# What a Binder Needs at the Surface of FliA: An Antibody Fv, Trial by Trial

The target is the RNA polymerase sigma factor FliA from Morganella morganii, possibly just one domain of it. FliA proteins direct RNA polymerase to flagellar genes.

Target: MTEEHQQENPLQQLLEGNLRQRVMDAIEALPEREKLVLTLYYQEELNLKEIGAVLEVGESRVSQLHSQAIKRLRTKLGKL

The binder is an antibody Fv, a heavy-chain and a light-chain variable domain.

Starting design: VH: QVQLQQPGAELVKPGASVKLSCKASGYDVKESSIHWVKQRPGRGLEWIGRIIFTPDVVAYNEKFKSKATLTVDKPSSTAYMALSSLTSADSAVYYCARGILPLRGRIDYWGQGTTLTVSS VL: QAVVTQESALTTSPGETVTLTCRSSTGAVTGIYSVNWVQEKPDHLFTGLIGGTNNRVPGVPARFSGSLIGDKAALTITGGQTEDEAIYFCALHRRPTWVFGGGTKLTVL

Folding the sequences together gives this model.
């Protein structure tokens, strides 16, 4: 079990709020790799190694893509 | 055009095993999944599991973990479901269906189903 | 263990709007749920209609729309047609697994 699975789940918190549809629309607008990382991590419950295998990149790159995706979501949703 | 090809029927004896196939064509199977669904008359649809082609990661309905094994053959774009220790309760139509992995978990194209008959 | 409940049967007429619902025994259909709607026509012909709660599958007529209404998921057919007579299943994504509802038989008279 990794620290990322035990830590704060910011996407899960957003999806459980009253803004779920707006969050889903914002995720759809993400760059394809970031959108895929979020989908695999939160919807399909893949770990970072498995996501890396899908994207053909290392775990550190997956972690960067995840962080970039969350940052974009917070910026887009915070401006609403 | 997206197609999922399944054999129409399989006839097997109780206690045997069977391996059902689902050949995907008309799209790139990378970053996609195949879902398996059981339909018996009057019992609706039961989700068995799904397998992601790359990597071949599986999620199972707990009810089916000891009954079904999902695999893929990536070069042939074919998914398989092996069913073990067959009984009459396993007689059903079994569908494969494509899952689109990005966002929202869409299950869009379905095979025509394989009718499995388990009979003495 | 989640049970997904749908109306067993509904009747509508051509040109009318009908709404089918999908409810989970474990609570409101909100948050992490991804709702799919699938149509079954005679002789085991299954077609995906809606994924991600409100995204139509390409090629599905615009009269089909998905939404959340209160604590349920909904499929609305606006201006229903006779060919819409079918069984409609919802499927709820309970990551990483899925649960199907019992299906709604829609009759168009």
């Amino acid at each position: 079990m990794t620290e990322e699975h035990q830590q704060e789940n910011p996407l899960q918190q957003l999806l459980e709020g009253n803004l779920r549809q707006r969050v889903m629309d914002a995720i759809e607008a993400l760059p394809e790799r970031e959108k895929l990382v979020l989908t695999l991590y939160y919807q399909e419950e893949l770990n970072l190694k498995e996501i890396g295998a899908v994207l053909e990149v290392g775990e550190s790159r997956v972690s960067q893509l995840h962080s970039q995706a969350i940052k974009r979501l917070r910026t887009k949703l915070g401006k609403l | 055009q997206v197609q999922l090809q399944q054999p129409g029927a399989e006839l097997v004896k109780p206690g045997a095993s069977v391996k059902l196939s689902c050949k995907a064509s008309g799209y790139d199977v990378k970053e996609s999944s195949i879902h398996w669904v059981k339909q018996r008359p009057g019992r609706g649809l039961e989700w068995i599991g799904r397998i992601i082609f790359t990597p071949d990661v599986v999620a199972y309905n707990e009810k089916f973990k000891s009954k079904a094994t999902l695999t893929v053959d990536k070069p042939s774009s074919t998914a398989y479901m092996a069913l073990s220790s067959l009984t009459s309760a396993d007689s059903a139509v079994y569908y494969c269906a494509r899952g689109i992995l990005p966002l929202r978990g869409r299950i869009d194209y379905w095979g025509q189903g394989t009718t499995l008959t388990v009979s003495s | 263990q989640a049970v997904v409940t749908q109306e067993s049967a509904l009747t509508t007429s051509p040109g009318e709007t009908v709404t089918l619902t999908c409810r989970s025994s474990t609570g409101a259909v909100t948050g992490i749920y991804s709702v799919n709607w699938v149509q079954e026509k005679p002789d085991h012909l299954f077609t995906g209609l809606i994924g991600g709660t409100n995204n139509r599958v390409p090629g599905v007529p615009a009269r089909f729309s998905g939404s959340l209404i209160g604590d349920k998921a909904a499929l609305t057919i606006t201006g229903g047609q006779t060919e819409d007579e079918a069984i409609y299943f919802c499927a709820l994504h309970r990551r990483p697994t899925w649960v199907f509802g019992g299906g709604t038989k829609l009759t168009v008279l």

Residues are numbered sequentially along each chain as shown. Structures and binding effects alike are computational predictions here, and nothing has been measured.

The starting design sits across several helices of the target and the loop at Glu45 and Leu46. In the heavy chain's third CDR loop, Leu103 rests on the target's Met24 and Ile27, and its backbone hydrogen-bonds to Thr39. Neighboring Arg104 forms a salt bridge with the target's Asp25, while Leu101 lies against Glu44. In the second heavy-chain loop, Arg50 pairs with the target's Glu44, and Ile52, Pro55 and Val57 cover Leu46, Glu50, Ala53 and Val54. The light chain reaches the target's Arg20 and Gln21 with its first two loops, and Gln43 to Glu45 with His93, Arg95 and Pro96 in its third.

Each trial modifies the parent sequence, meaning the best design so far.

## Trial 1: heavy-chain Leu103Phe with light-chain Gly31Glu

The Leu103Phe and Gly31Glu variant is scored against the parent sequence, and its predicted binding is judged better. It becomes the new parent.

Heavy-chain Leu103 touches the target's Met24 and Ile27. Phe103 keeps both, extends to Glu28, Lys35 and Gln43, and retains the backbone hydrogen bond to Thr39. Light-chain Gly31 gives up its backbone hydrogen bond to the target's Arg20, and Glu31 makes only fleeting contact there, though neighboring Ile32 now rests on Arg20. Heavy-chain Arg104 loses its salt bridge with Asp25. The larger aromatic ring probably helps by covering more surface, but the two substitutions are not separated.

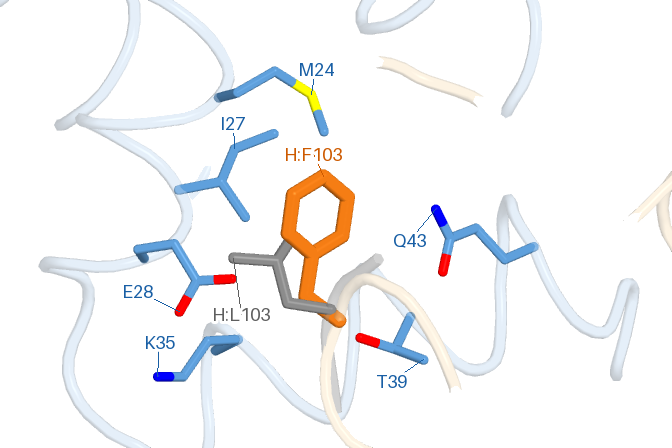
Heavy-chain Leu103Phe, with the old side chain in gray, the new one in orange and the target's Met24, Ile27, Glu28, Lys35, Thr39 and Gln43 in blue. Throughout, dashed lines are the polar contacts of just the one model drawn; the text follows the consensus of the predictions, so the two can differ.

## Trial 2: heavy-chain Arg104Gly with light-chain Ile32Leu

The computed annotation for Arg104Gly with Ile32Leu is affinity-reducing, so the parent sequence stays.

Heavy-chain Arg104 lies along the target's Met24, and its backbone hydrogen-bonds to Gln43. Gly104 has no side chain to offer and only grazes Gln43. Light-chain Leu32 keeps the contacts of Ile32 with the target's Leu15 and Arg20. The lost contacts are all at position 104, which may explain the decline, although the pair was tested only together.

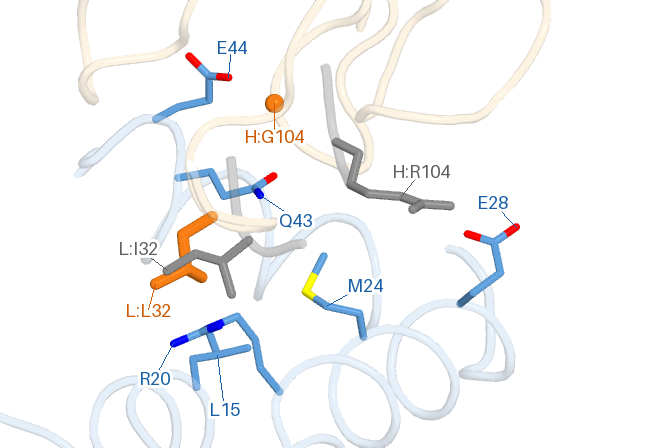
Light-chain Ile32Leu and heavy-chain Arg104Gly, near the target's Leu15, Arg20, Met24, Glu28, Gln43 and Glu44.

## Trial 3: heavy-chain Pro55Phe, Val57Leu, Pro102Asp and Phe103Arg

The model suggests that this quartet leaves affinity for the target far lower than before. The parent sequence stays.

Phe103 is the parent's broadest contact, touching the target's Met24, Ile27, Glu28, Lys35 and Gln43. Val57 covers Leu46 and Glu50, while Pro55 and Pro102 contribute little. The variant has no reliably modelled placement on the target, so its new contacts cannot be read. Putting a charged arginine where an aromatic ring met Met24 and Ile27 is a plausible cause, but four substitutions share the result.

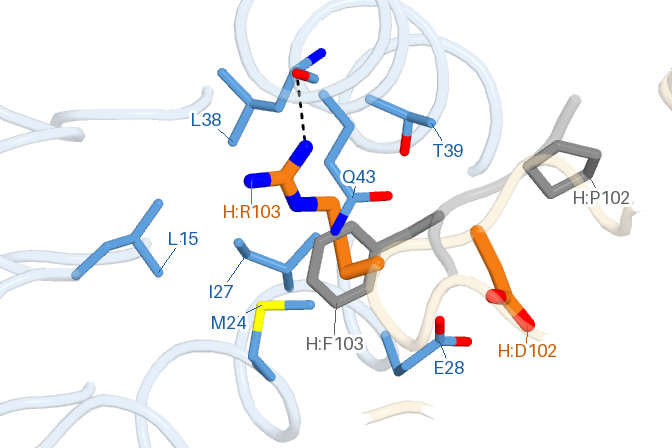
Heavy-chain Phe103Arg and Pro102Asp, beside the target's Leu15, Met24, Ile27, Glu28, Leu38, Thr39 and Gln43.

## Trial 4: heavy-chain Arg50Gln and Leu101Phe with light-chain Thr30Asn and Ile32Thr

On this prediction, the four substitutions together would make binding much weaker. The parent sequence stays.

In the parent, heavy-chain Arg50 forms a salt bridge with the target's Glu44, and Leu101 rests on the same residue. Light-chain Thr30 touches Arg20, and Ile32 touches Leu15 and Arg20. The model cannot settle on a dependable pose for the variant. One likely contributor is Gln50, which is uncharged and cannot replace the salt bridge, but the shares of the other three remain unknown.

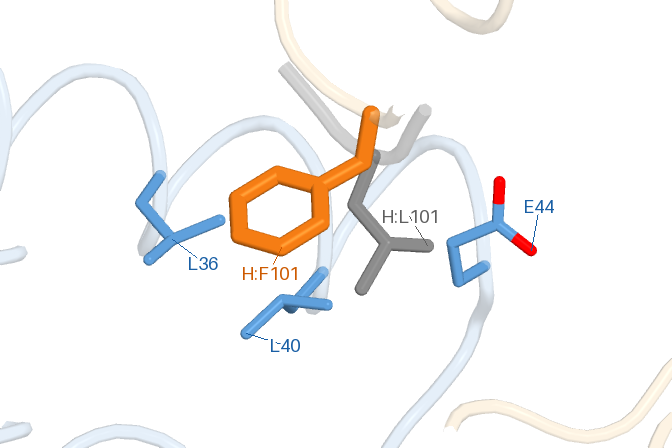
Heavy-chain Leu101Phe, laid onto the earlier design's pose, with the target's Leu36, Leu40 and Glu44.

## Trial 5: heavy-chain Leu101His with light-chain Pro96Leu

Adding Leu101His and Pro96Leu to the binder should, by computation, make binding much weaker. The parent sequence stays.

Both original residues meet the target's Glu44: heavy-chain Leu101 lies against it, and light-chain Pro96 covers it along with Glu45. The variant's position on the target is too uncertain to show what replaces those contacts. Histidine is more polar than leucine, and leucine more flexible than proline, but nothing here shows which change matters more.

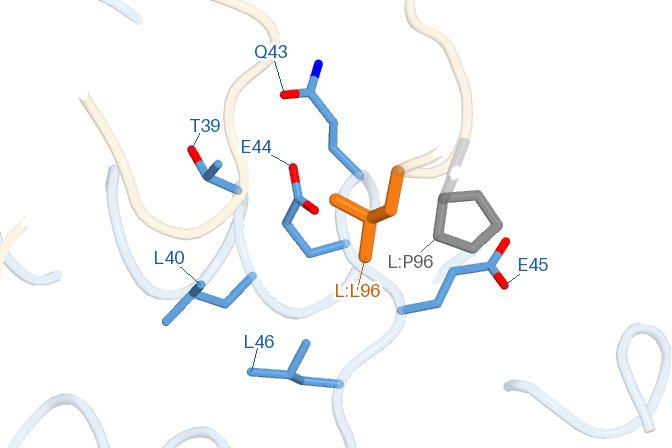
Light-chain Pro96Leu, laid onto the earlier design's pose, near the target's Thr39, Leu40, Gln43, Glu44, Glu45 and Leu46.

## Trial 6: heavy-chain Ile52Val, Thr54Ala and Gly105Phe with light-chain Glu31Thr

This four-part variant is scored against the parent sequence, and its predicted binding is judged far worse. The parent sequence stays.

Heavy-chain Ile52 covers the target's Leu46 and Val54. Thr54 brushes Ala53 and Val54, Gly105 brushes Gln43, and light-chain Glu31 lies loosely near Arg20, Gln21 and Met24. Again, no trustworthy pose emerges. Gly105Phe is the largest change in size, and a bulky ring may not fit there, but the trial cannot single it out.

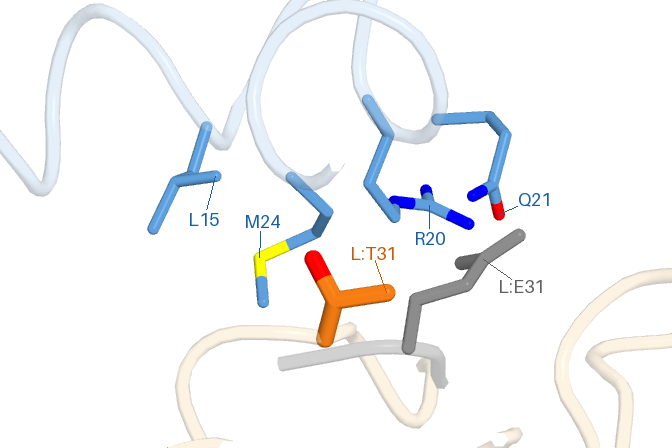
Light-chain Glu31Thr, near the target's Leu15, Arg20, Gln21 and Met24.

## Trial 7: heavy-chain Phe103Trp with light-chain Arg95Tyr

The computed annotation for Phe103Trp with Arg95Tyr is affinity-reducing. The parent sequence stays.

Heavy-chain Trp103 keeps every contact of Phe103, including the backbone hydrogen bond to the target's Thr39, and adds Leu11 and the side chain of Thr39. Light-chain Arg95 hydrogen-bonds to the backbone of the target's Tyr42 and touches Tyr42 and Gln43, whereas Tyr95 touches only Gln43. The loss at position 95 may therefore outweigh the gain at 103, and added aromatic contact is evidently not enough.

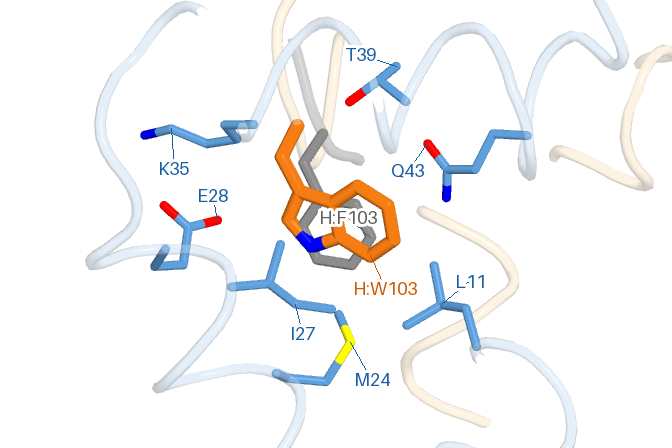
Heavy-chain Phe103Trp, against the target's Leu11, Met24, Ile27, Glu28, Lys35, Thr39 and Gln43.

## Trial 8: heavy-chain Pro55Ala with Pro102Asp

The model suggests that Pro55Ala with Pro102Asp leaves affinity for the target higher than before. This variant becomes the new parent.

Heavy-chain Pro55 has no lasting contact in the parent, while Ala55 settles against the target's Ala53 and Val54. Asp102, like Pro102, only grazes Thr39. Nearby, Phe103 gains Leu11, Leu38 and Thr39 but leaves Lys35, and heavy-chain Lys30 loses a salt bridge with the target's Glu56. A small, nonpolar alanine plausibly suits the small, nonpolar patch at Ala53 and Val54. Asp102 also appeared in the failed quartet of Trial 3, so it is evidently tolerated in some contexts.

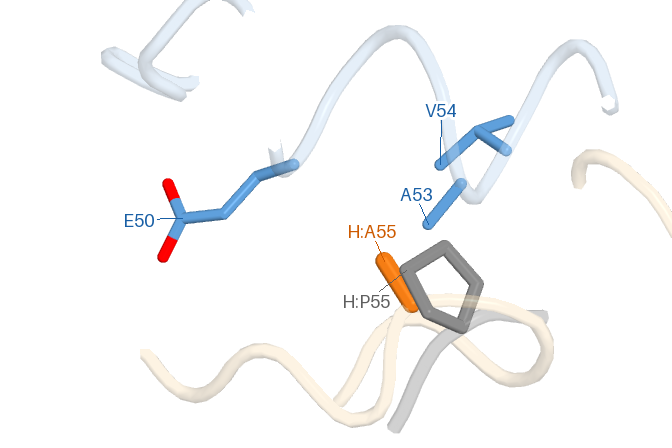
Heavy-chain Pro55Ala, beside the target's Glu50, Ala53 and Val54.

## Trial 9: heavy-chain Asp102Met with light-chain Thr30Val

On this prediction, Asp102Met with Thr30Val would make binding no different. The parent sequence stays.

Heavy-chain Asp102 grazes the target's Thr39, while Met102 makes a backbone hydrogen bond to Gln43. Light-chain Val30 holds Arg20 less firmly than Thr30 does. Phe103 trades Leu11, Leu38 and Thr39 for Glu28 and Lys35, and Lys30 regains its salt bridge with Glu56. Gains and losses appear to balance.

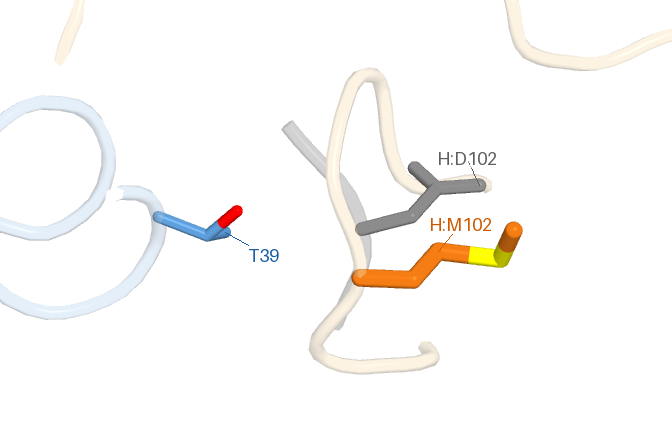
Heavy-chain Asp102Met, near the target's Thr39.

## Trial 10: heavy-chain Arg104Leu with light-chain Ile32Val

Adding Arg104Leu and Ile32Val to the binder should make predicted binding no different. The parent sequence stays.

Heavy-chain Arg104 touches the target's Met24 and forms a salt bridge with Glu28. Leu104, having no charge, cannot keep that bridge and only skims Glu28. Light-chain Ile32 rests on Leu15 and hydrogen-bonds to Gln43 through its backbone, whereas Val32 merely grazes Arg20. Thr30 and Glu31 also lose contacts. The contacts alone would suggest a decline, so they do not explain the neutral result.

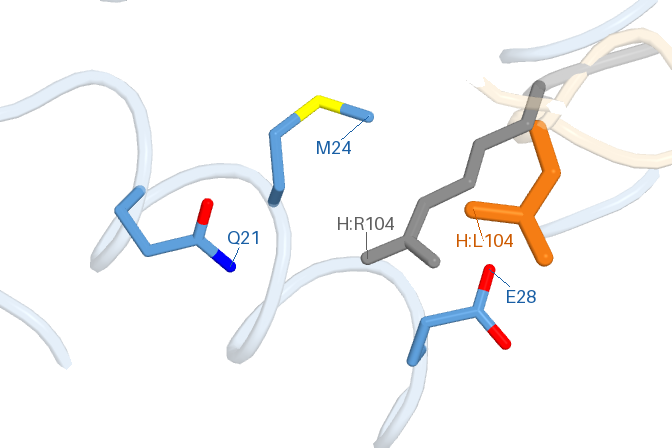
Heavy-chain Arg104Leu, with the target's Gln21, Met24 and Glu28.

## Trial 11: heavy-chain Phe103Tyr with light-chain His93Tyr

The Phe103Tyr and His93Tyr variant is scored against the parent sequence, and its predicted binding is judged worse. The parent sequence stays.

Heavy-chain Phe103 now touches the target's Leu11, Leu15, Met24, Ile27, Leu38, Thr39, Tyr42 and Gln43. Tyr103 keeps only Met24, Ile27 and the backbone bond to Thr39. Light-chain Tyr93 stays on Gln43 and adds a hydrogen bond to its backbone, and Arg95 gains a salt bridge with Glu45. Those gains do not rescue the variant. Tyrosine's polar hydroxyl may suit this largely nonpolar pocket less well than phenylalanine's plain ring.

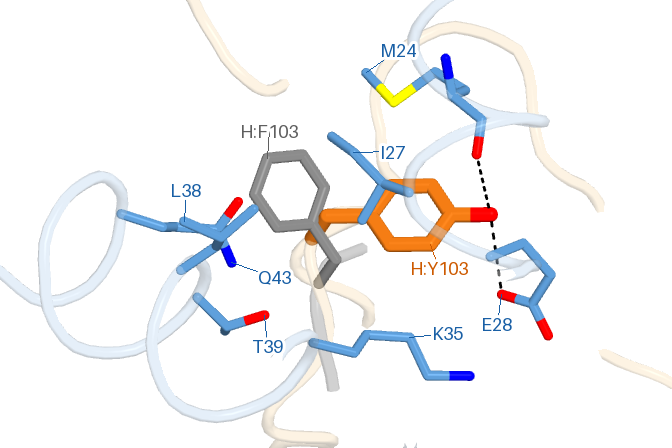
Heavy-chain Phe103Tyr, among the target's Met24, Ile27, Glu28, Lys35, Leu38, Thr39 and Gln43.

## Trial 12: heavy-chain Thr54Val with light-chain Thr30Val

The computed annotation for Thr54Val with Thr30Val is affinity-neutral. The parent sequence stays.

Heavy-chain Val54 brushes the target's Ala53 and Val54 just as Thr54 does. Light-chain Val30 loses the contact with Arg20, and neighboring Glu31 and Ile32 let go of Gln21 and Leu15. Since valine and threonine are similar in size, the swap at 54 is plausibly mild. The light-chain losses seem to cost little.

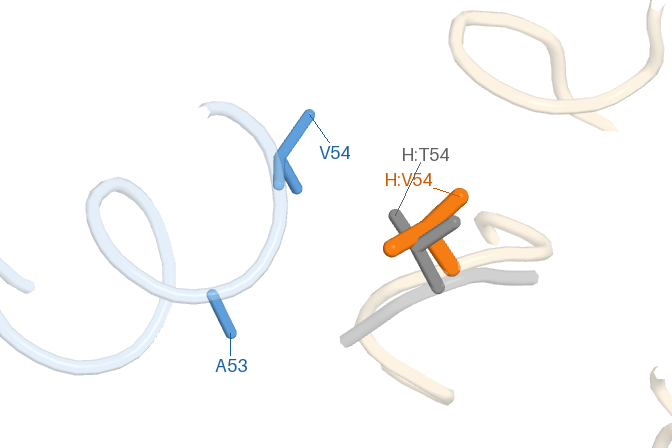
Heavy-chain Thr54Val, next to the target's Ala53 and Val54.

## Trial 13: heavy-chain Leu101Tyr with light-chain Ile32Asn

The model suggests that Leu101Tyr with Ile32Asn leaves affinity for the target far lower than before. The parent sequence stays.

Heavy-chain Leu101 touches the target's Glu44, and Tyr101 adds Leu36, Thr39 and Leu40. Light-chain Ile32 gives up Leu15 and its backbone bond to Gln43, as Asn32 only skims Gln12 and Arg20. Glu31 moves from Gln21 to Arg20. Polar asparagine is a poor stand-in for isoleucine beside Leu15, which may contribute, but the contacts do not account for so large a drop.

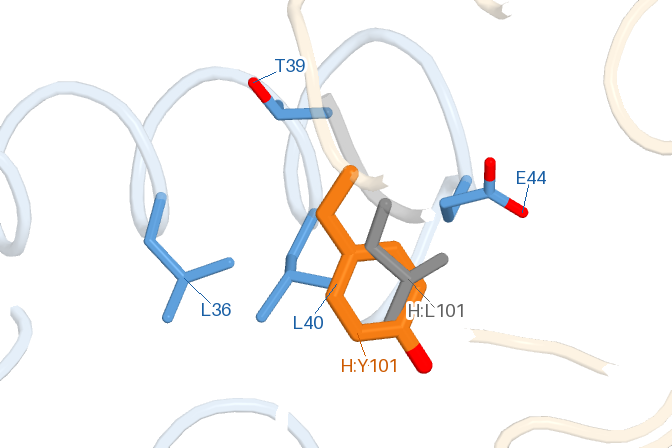
Heavy-chain Leu101Tyr, near the target's Leu36, Thr39, Leu40 and Glu44.

## Trial 14: heavy-chain Glu31Asp with Val57Ser

On this prediction, Glu31Asp with Val57Ser would make binding no different. The parent sequence stays.

Heavy-chain Glu31 rests on the target's Leu36, while the shorter Asp31 only brushes Leu36 and Val54. Val57 covers Leu46 and Glu50. Ser57 keeps Leu46 and hydrogen-bonds to Glu50, which Ala55 now touches too. The new polar contact may offset the weaker one at position 31.

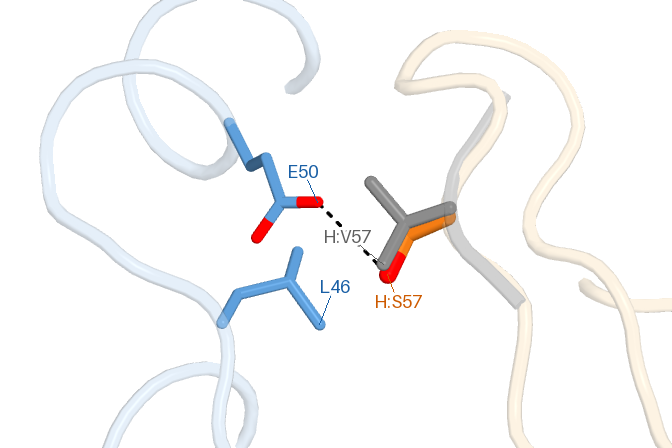
Heavy-chain Val57Ser, beside the target's Leu46 and Glu50.

## Trial 15: light-chain Ile32Val, Asn55Lys, His93Arg and Arg95Lys

Adding these four substitutions to the binder should make predicted binding tighter. This variant becomes the new parent.

Light-chain His93 touches the target's Gln43, and Arg93 keeps that contact while forming a salt bridge with Glu44. Lys95 stays on Gln43 and exchanges Arg95's hydrogen bond to that residue for one to the backbone of Tyr42. Val32 moves from Leu15 to Arg20, and Lys55 comes loosely near Glu28. Positive charge facing the target's acidic Glu44 is a likely source of the gain, though the four are not tested apart.

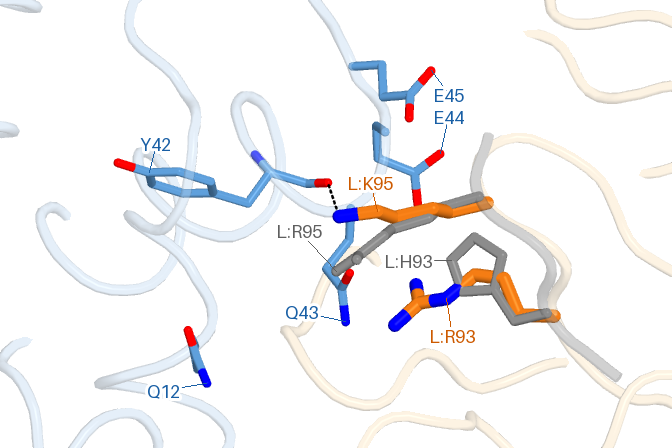
Light-chain Arg95Lys and His93Arg, near the target's Gln12, Tyr42, Gln43, Glu44 and Glu45.

## The final design

The best design overall is the product of Trial 15, predicted to bind far better than the starting design. It combines heavy-chain Leu103Phe, Pro55Ala and Pro102Asp with light-chain Gly31Glu, Ile32Val, Asn55Lys, His93Arg and Arg95Lys.

Final design: VH: QVQLQQPGAELVKPGASVKLSCKASGYDVKESSIHWVKQRPGRGLEWIGRIIFTADVVAYNEKFKSKATLTVDKPSSTAYMALSSLTSADSAVYYCARGILDFRGRIDYWGQGTTLTVSS VL: QAVVTQESALTTSPGETVTLTCRSSTGAVTEVYSVNWVQEKPDHLFTGLIGGTNKRVPGVPARFSGSLIGDKAALTITGGQTEDEAIYFCALRRKPTWVFGGGTKLTVL

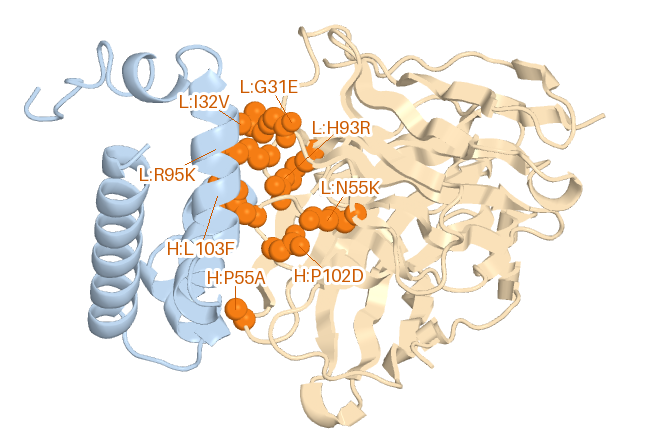
The whole final complex, with the target in pale blue, the binder in pale orange and the side chains that differ from the start as orange spheres.

## What this target wants from a binder

The predictions favor a phenylalanine at heavy-chain 103, set among the target's Met24, Ile27, Leu38, Thr39 and Gln43. Leucine, tryptophan, tyrosine and arginine all belong to lower-ranked versions, though always alongside other changes.

Around the target's Glu44, they favor keeping heavy-chain Arg50 for its charge and Leu101 for its compact, nonpolar side chain. Phenylalanine, histidine and tyrosine at 101 each accompany a large predicted loss. Light-chain Arg93 adds a second positive charge here, Lys95 holds Tyr42 and Gln43, and Pro96 is best left alone. Tyrosine at 93 or 95 appears only in weaker variants.

Against the target's Leu46, Ala53 and Val54, the favored surface is small and mostly nonpolar: Ile52, Ala55 and Val57 in the heavy chain. Serine at 57 and valine at 54 look tolerable, while phenylalanine at 55 appears only in a failed combination.

Light-chain 32 favors valine or isoleucine, since threonine and asparagine there coincide with large losses. Heavy-chain 104 is less clear: arginine can reach the target's Asp25 and Glu28, glycine comes with a loss, yet leucine comes with no change. Because every trial combines substitutions, these are leanings to test one position at a time.